Client: How does a minibinder grip a helical surface crowded with acidic side chains, with some basic ones and little hydrophobic area? My target is starvation-inducible DNA-binding protein.

Target sequence: MKINIGLSQDTLKQVNDLLNAFLADQHVLYIKTRKYHWNVAGPSFLEYHEFFESQYKQLEAAIDEVAERIRTLGGRPLSTMEDFLKNTSLKEDKSAEVKTADMFQRLLDDHEQTIRELREDINKCEELEDAGTADFLTALMEAHEKMAWMLRKYLS

Starting binder: GEYERFREEMARELPAIMQNPELRAEFLEIQGDFKAELAEHGGTPDDAAAIDANPEMRFALLIFPRKFRALVYSLARANQ

In silico complex, binder last:
């Protein structure tokens, strides 16, 4: 059944493509944040352990909302690890050992890259006259900005 | 078009990436993935106008430039 909500099929495809790219980034970022949650050690361990947990829980909720937005717009969300790795601009952290400061820096870099890409996607949605997706992505961008600020404070 | 502008950006940034062996290897991998994705839709990276005009190739055009720019950021940080 084709959806009839005032956006062309071409517009729906373009919006779903950028949502899927973001969904891929979210999965990689989620796994990296969980990796650091599992592996952080040393002084302030409990604080960092709980901090990383709070961030990956926010990412988990965002992942579900993005996938369901894609479905709402008639698209099919990416759903395999292979698809996420193929379509992310973020890099996995394959290091066996990661210093705590590097955990924060690598997550900060990823959140900042995500924020820059979200700004582009919001502008594209506005050009396509999809105000709903522009607003949806703006809320997510603000959440990433707050997560980045928190990470940045640990590095100061 | 958009891909044509990106090719100009890539031409400016690529020489420095190619001098770094690790980043060069990463670039060749993402370029290979991009070429394979284009080939699935009957395209090649040499025809920017065809890529810019084809909606089936737009997803690859979203991803490849973003991966390339991530390498540019990695190089900038390595030089700090």
């Amino acid at each position: 059944m084709k959806i009839n909500i005032g956006l062309s099929q071409d517009t729906l495809k373009q919006v779903n493509d950028l949502l899927n790219a973001f969904l891929a980034d979210q999965h990689v970022l989620y796994i990296k944040t969980r990796k650091y949650h599992w592996n952080v050690a040393g002084p302030s361990f409990l604080e960092y352990h709980e901090f990383f947990e709070s961030q990956y829980k926010q990412l988990e909720a965002a992942i579900d909302e993005v996938a369901e937005r894609i479905r709402t717009l008639g698209g099919r969300p990416l759903s395999t690890m292979e698809d996420f790795l193929k379509n992310t601009s973020l890099k996995e952290d394959k290091s066996a050992e990661v210093k705590t400061a590097d955990m924060f820096q690598r997550l900060l870099d990823d959140h900042e890259q995500t924020i820059r890409e979200l700004r582009e996607d919001i502008n594209k949605c506005e050009e396509l006259e999809d105000a709903g997706t522009a607003d949806f992505l703006t809320a997510l961008m603000e959440a990433h900005e707050k997560m980045a600020w928190m990470l940045r404070k640990y590095l100061s | 078009g958009e891909y044509e502008r990106f090719r100009e950006e890539m031409a400016r940034e690529l020489p420095a990436i190619m001098q770094n062996p690790e980043l060069r290897a990463e670039f060749l991998e993402i370029q290979g993935d991009f070429k394979a994705e284009l080939a699935e839709h009957g395209g090649t990276p040499d025809d920017a106008a065809a890529i810019d005009a084809n909606p089936e190739m737009r997803f690859a055009l979203l991803i490849f430039p973003r991966k390339f720019r991530a390498l540019v950021y990695s190089l900038a940080r390595a030089n700090q």

Consultant: The binder rests mainly on helix 4, which holds all the positions we discuss from 55 onward. These structures and outcomes are model predictions, so experiments might show something different.

Client: How do R to A at position 66 and R to I at position 77 change predicted affinity?

Consultant: They probably lower it greatly, leaving no reliable pose. R66 pairs with target E120 and D121, and R77 with target D109. Neither replacement can form such salt bridges.

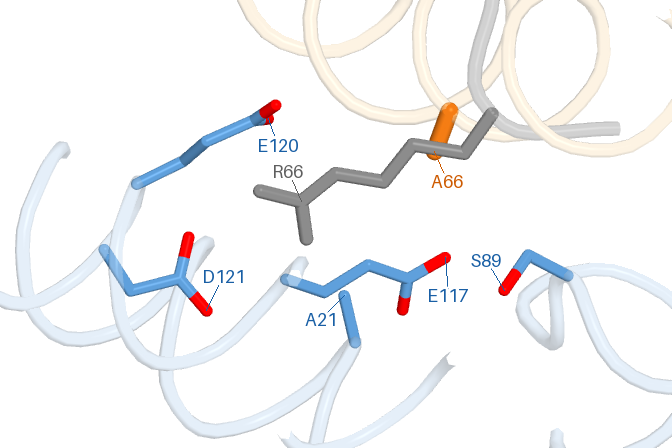
R to A at position 66 near target E117, E120 and D121, with the old side chain gray, the new orange and the target blue. In every panel, a dashed line is a polar contact in that particular model; the text follows the consensus of the predictions, so the two can differ.

Client: Are R to A at position 58, L to G at 62 and R to N at 77 likely to strengthen binding?

Consultant: No, they probably weaken it severely, and the pose is uncertain. They remove the arginines pairing with target D10 and D109, and the leucine covering target L18 and A21. Glycine may also loosen the helix.

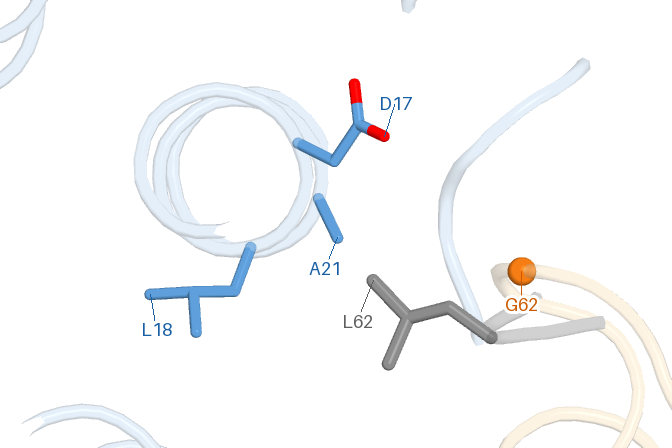
L to G at position 62, overlaid on the parent pose near target D17, L18 and A21.

Client: Would a variant with F to L at position 59 and L to V at 62 be expected to bind less well than the parent sequence?

Consultant: No, probably about as well. L59 still meets target D17 and N87, while the shorter V62 keeps target L18 but loses A21. Smaller hydrophobic groups seem adequate, though the parent sequence stays.

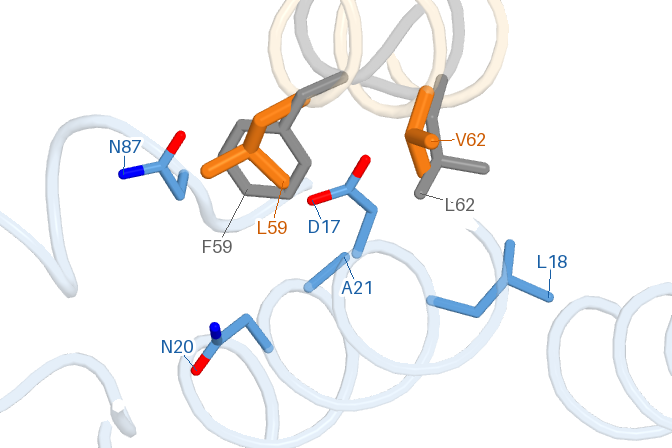
F to L at position 59 and L to V at 62, near target D17, L18 and N87.

Client: Would E to L at position 37 with R to Q at 77 be a step backward?

Consultant: No, the prediction is more like standing still. Position 37, on helix 2, loses its salt bridge to target K86, and Q77 only grazes target D109. Neither pairing looks essential here.

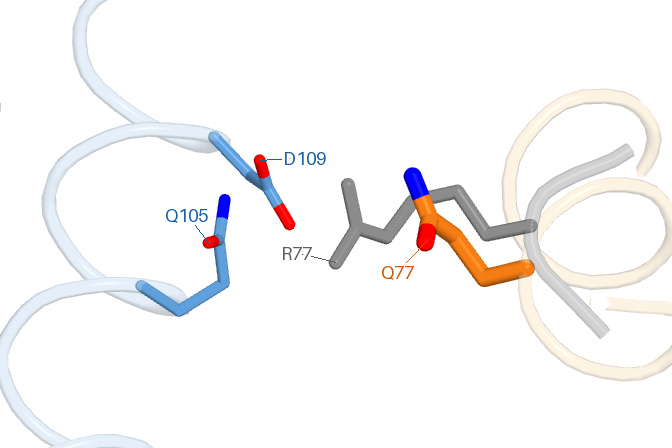
R to Q at position 77, near target Q105 and D109.

Client: How do F to Y at position 59, K to Y at 67 and A to L at 70 change predicted affinity?

Consultant: They probably lower it sharply, with no dependable pose. The lysine that hydrogen-bonds to the backbone of target K86 is gone, and L70 may crowd target S89 and Q113. The effects can't be separated.

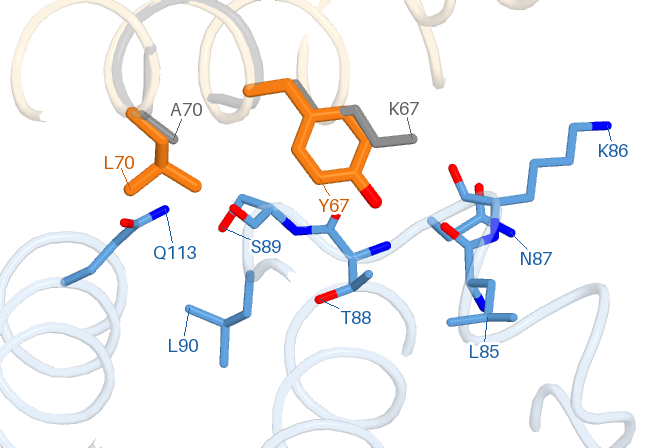
K to Y at position 67 and A to L at 70, overlaid on the parent pose near target K86, S89 and Q113.

Client: Are E to V at position 37 and F to N at 59 likely to strengthen binding?

Consultant: No, they are probably neutral. The bridge to target K86 goes again, while N59 lies against target K13 and hydrogen-bonds to D17. A polar contact can apparently replace ring packing.

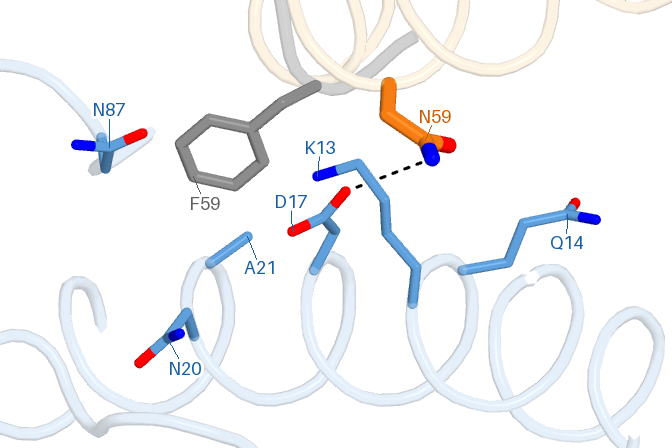
F to N at position 59, near target K13 and D17.

Client: Would a variant with E to A at position 13 and L to F at 23 be expected to bind less well?

Consultant: No, it is predicted to bind better and becomes the parent sequence. These positions, on helices 1 and 2, make no lasting target contact before or after. R66 gains a bridge to target E117, so the effect may be indirect.

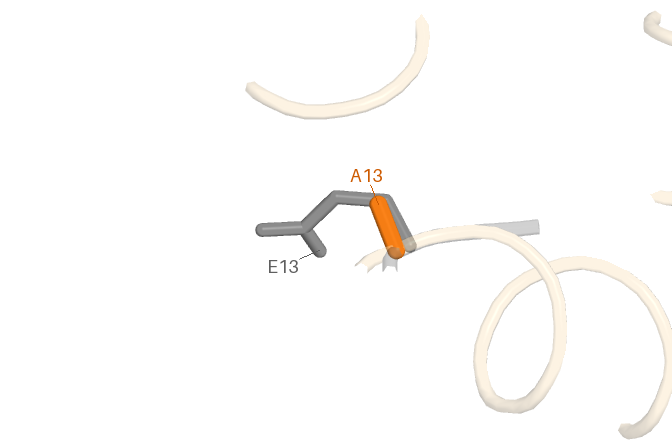
E to A at position 13, with no target residue nearby.

Client: Would I to W at position 63 with R to L at 77 be a step backward?

Consultant: Yes, predicted binding worsens. W63 keeps the packing against target N87 and adds a hydrogen bond, but L77 cannot pair with target D109, and R66 loses its bridge to target E117. Those losses may outweigh the gain.

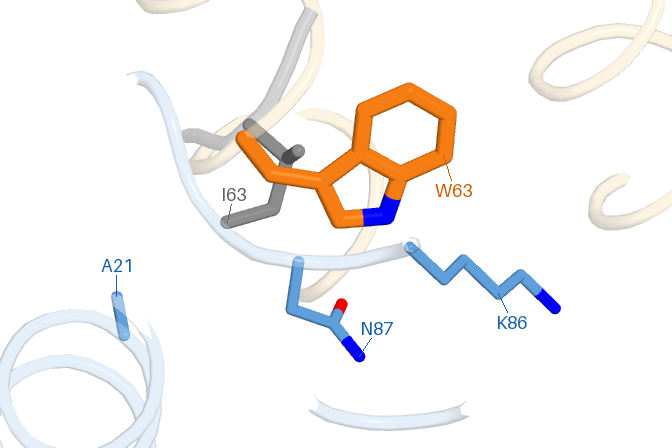
I to W at position 63, near target A21, K86 and N87.

Client: How do F to H at position 59 and S to D at 74 change predicted affinity?

Consultant: They probably raise it, and both carry forward. H59 hydrogen-bonds to target N87, which F59 only brushes in the parent. Position 74, previously unengaged, pairs with target K91. Either could explain the gain.

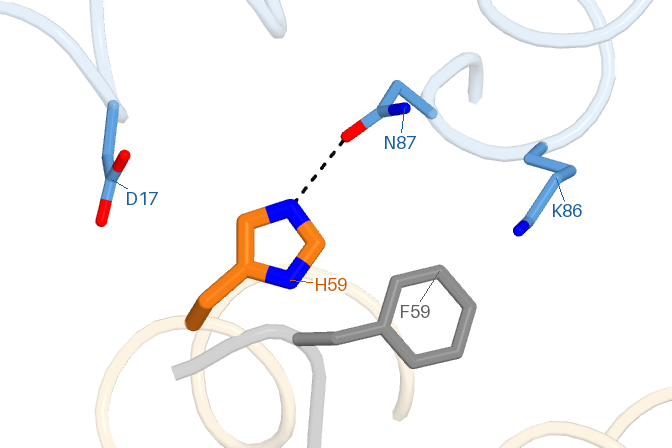
F to H at position 59, near target D17 and N87.

Client: Are R to Y at position 58 and I to L at 63 likely to strengthen binding?

Consultant: No, they are probably neutral, and neither is kept. Y58 gives up the bridge to target D10 but lies against target Q14, D17 and K124, perhaps compensating. L63 meets target N87 as isoleucine does.

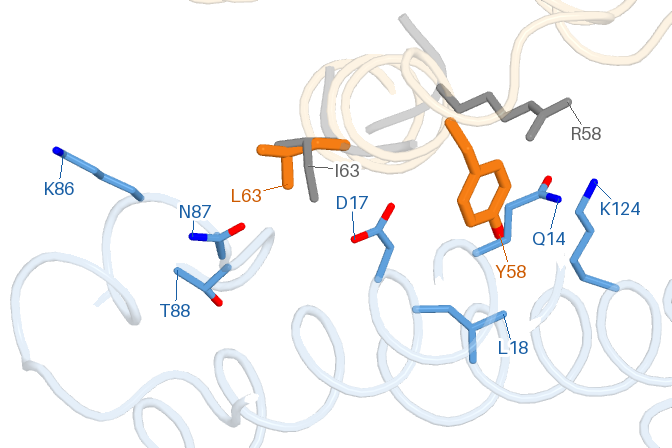
R to Y at position 58 and I to L at 63, near target Q14, D17, N87 and K124.

Client: Would E to W at position 26, I to L at 63 and R to V at 66 be predicted to give a weaker binder?

Consultant: Yes, probably much weaker, with no trustworthy pose. The charges pairing E26, on helix 2, with target K91, and R66 with target E120 and D121, disappear. Since the previous variant tolerates L63, these losses are the likelier cause.

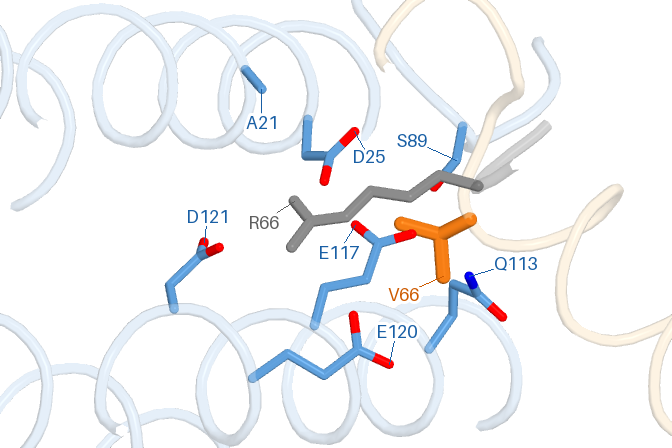
R to V at position 66, overlaid on the parent pose near target E117, E120 and D121.

Client: Would R to E at position 58, H to F at 59 and Y to E at 73 be a step backward?

Consultant: Yes, predicted binding worsens greatly, and placement becomes uncertain. Their former partners are target D10, N87 and R116, respectively. Added negative charge may be repelled by this acidic surface, especially near target D10.

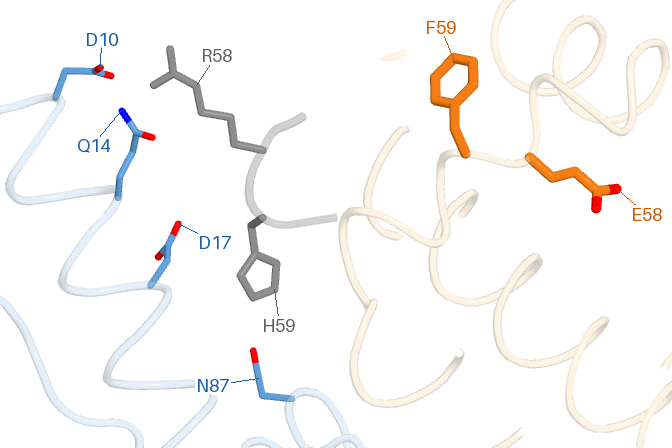
R to E at position 58 and H to F at 59, overlaid on the parent pose near target D10 and N87.

Client: How do R to I at position 58 and L to S at 62 change predicted affinity?

Consultant: They probably lower it. I58 lets go of target D10 and Q14, while S62 loses target L18 and scarcely reaches D17. Serine seems too small and polar for that patch.

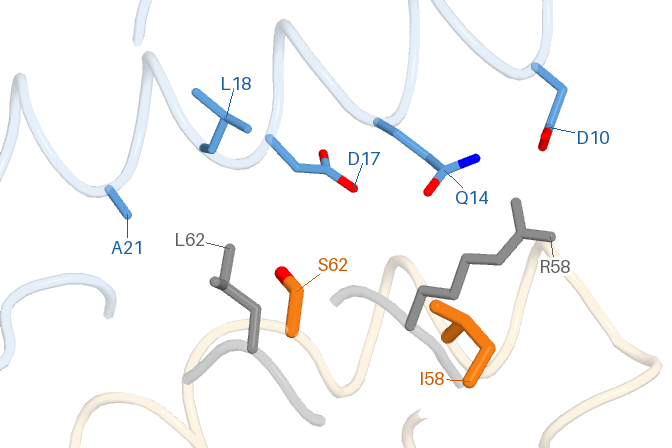
R to I at position 58 and L to S at 62, near target D10, Q14 and L18.

Client: Are R to Q at position 66 and R to L at 77 likely to strengthen binding?

Consultant: No, they probably weaken it greatly. Q66 still rests on target E117 but lacks the bridges to E120 and D121, and L77 leaves target D109. Polarity without charge appears insufficient.

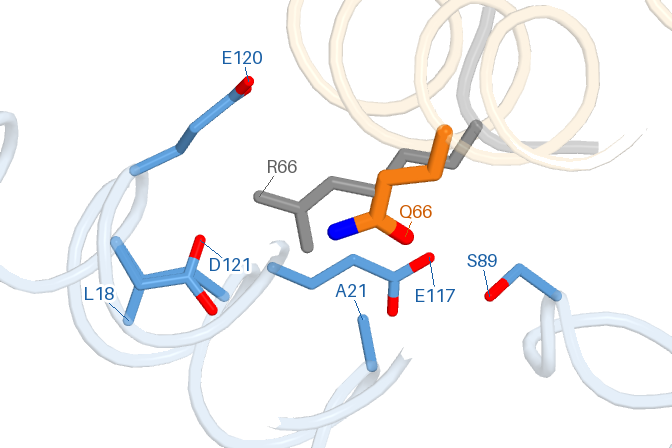
R to Q at position 66, near target E117, E120 and D121.

Client: Would a variant with A to E at position 13, H to F at 59 and P to S at 65 be predicted to bind less well?

Consultant: No, it is expected to bind better and becomes the parent sequence. F59 trades the hydrogen bond for packing against target D17 and N87, while binder E2 and E37 gain bridges to target K124 and K86. Positions 13 and 65 have no steady target contact either way. Removing proline may regularize helix 4, but no variant isolates that.

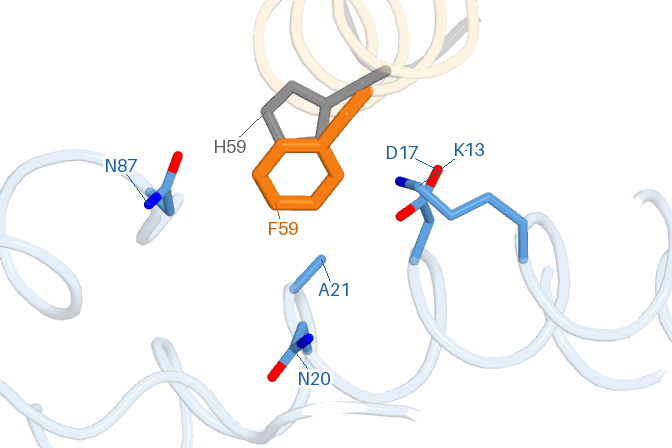
H to F at position 59, near target D17 and N87.

Client: Would E to K at position 37 with R to F at 66 be a step backward?

Consultant: Yes, a large predicted one, with no credible pose. K37 puts like charge near target K86, and phenylalanine cannot replace R66's bridges, now to target D25, E117 and D121.

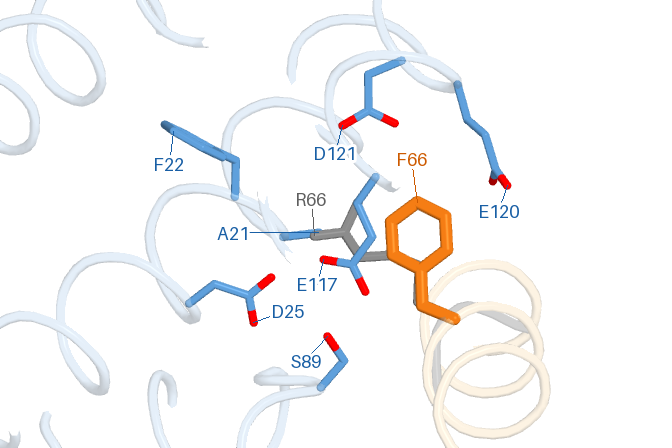
R to F at position 66, overlaid on the parent pose near target D25, E117 and D121.

Client: How do K to R at position 67 and R to Y at 77 change predicted affinity?

Consultant: They probably lower it. R67 keeps the hydrogen bond to the target backbone at K86 and adds another at T88, but Y77 loses target D109, the more plausible cost.

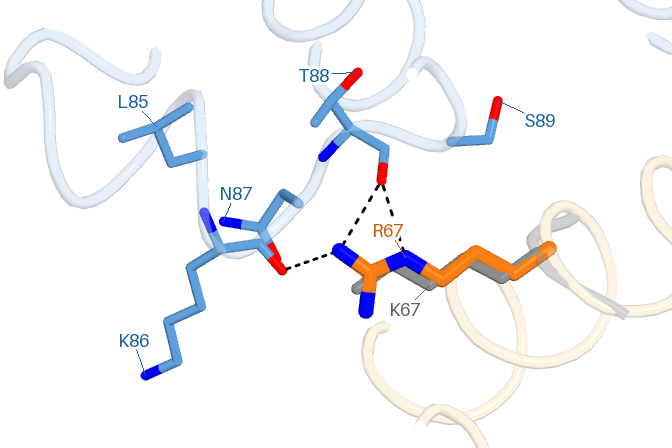
K to R at position 67, near target K86, T88 and S89.

Client: Are R to L at position 69 and A to K at 70 likely to strengthen binding?

Consultant: No, they probably weaken it sharply. L69 loses the bridge to target E120, and K70 presses against target S89 and Q113, which alanine only skims. Lost pairing, crowding or both could be responsible.

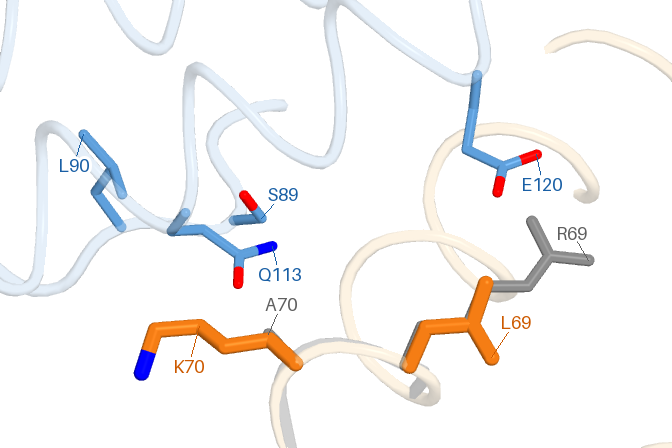
R to L at position 69 and A to K at 70, near target S89, Q113 and E120.

Client: Which design comes out best?

Consultant: The current parent sequence, predicted to bind far better than the start. Its net mutations are L to F at position 23, P to S at 65 and S to D at 74.

Final binder: GEYERFREEMARELPAIMQNPEFRAEFLEIQGDFKAELAEHGGTPDDAAAIDANPEMRFALLIFSRKFRALVYDLARANQ

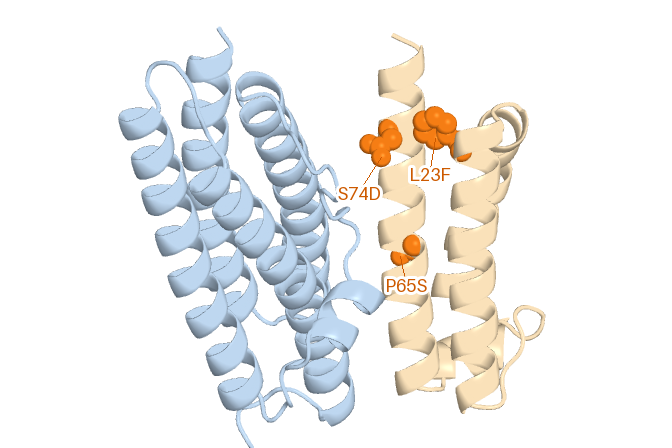
The final complex, with the target pale blue, the binder pale orange and the changed side chains as orange spheres.

Client: So what does this target want?

Consultant: The predictions favor a helix presenting arginines to the target's acids: R66 to D25, E117 and D121, R58 to D10, R69 to E120, and R77 to D109. Every variant lacking R66 fares far worse, though each carries other mutations, whereas Y58 and Q77 appear in neutral variants.

For packing, they favor hydrophobic side chains at 62 and 63, by target L18 and N87, and Y73 against target R116. Position 59 accepts F, L, N or H. K67 holds the target's backbone at K86, and binder glutamates meet target lysines, with E37 apparently dispensable. F23, S65 and D74 each arrive with a predicted gain, though none has a steady target contact in the final complex.

Judging from combined mutations, avoid uncharged residues at 66 or 69, acids at 58 or 73, glycine or serine at 62, bulk at 70, and hydrophobic or aromatic residues at 77.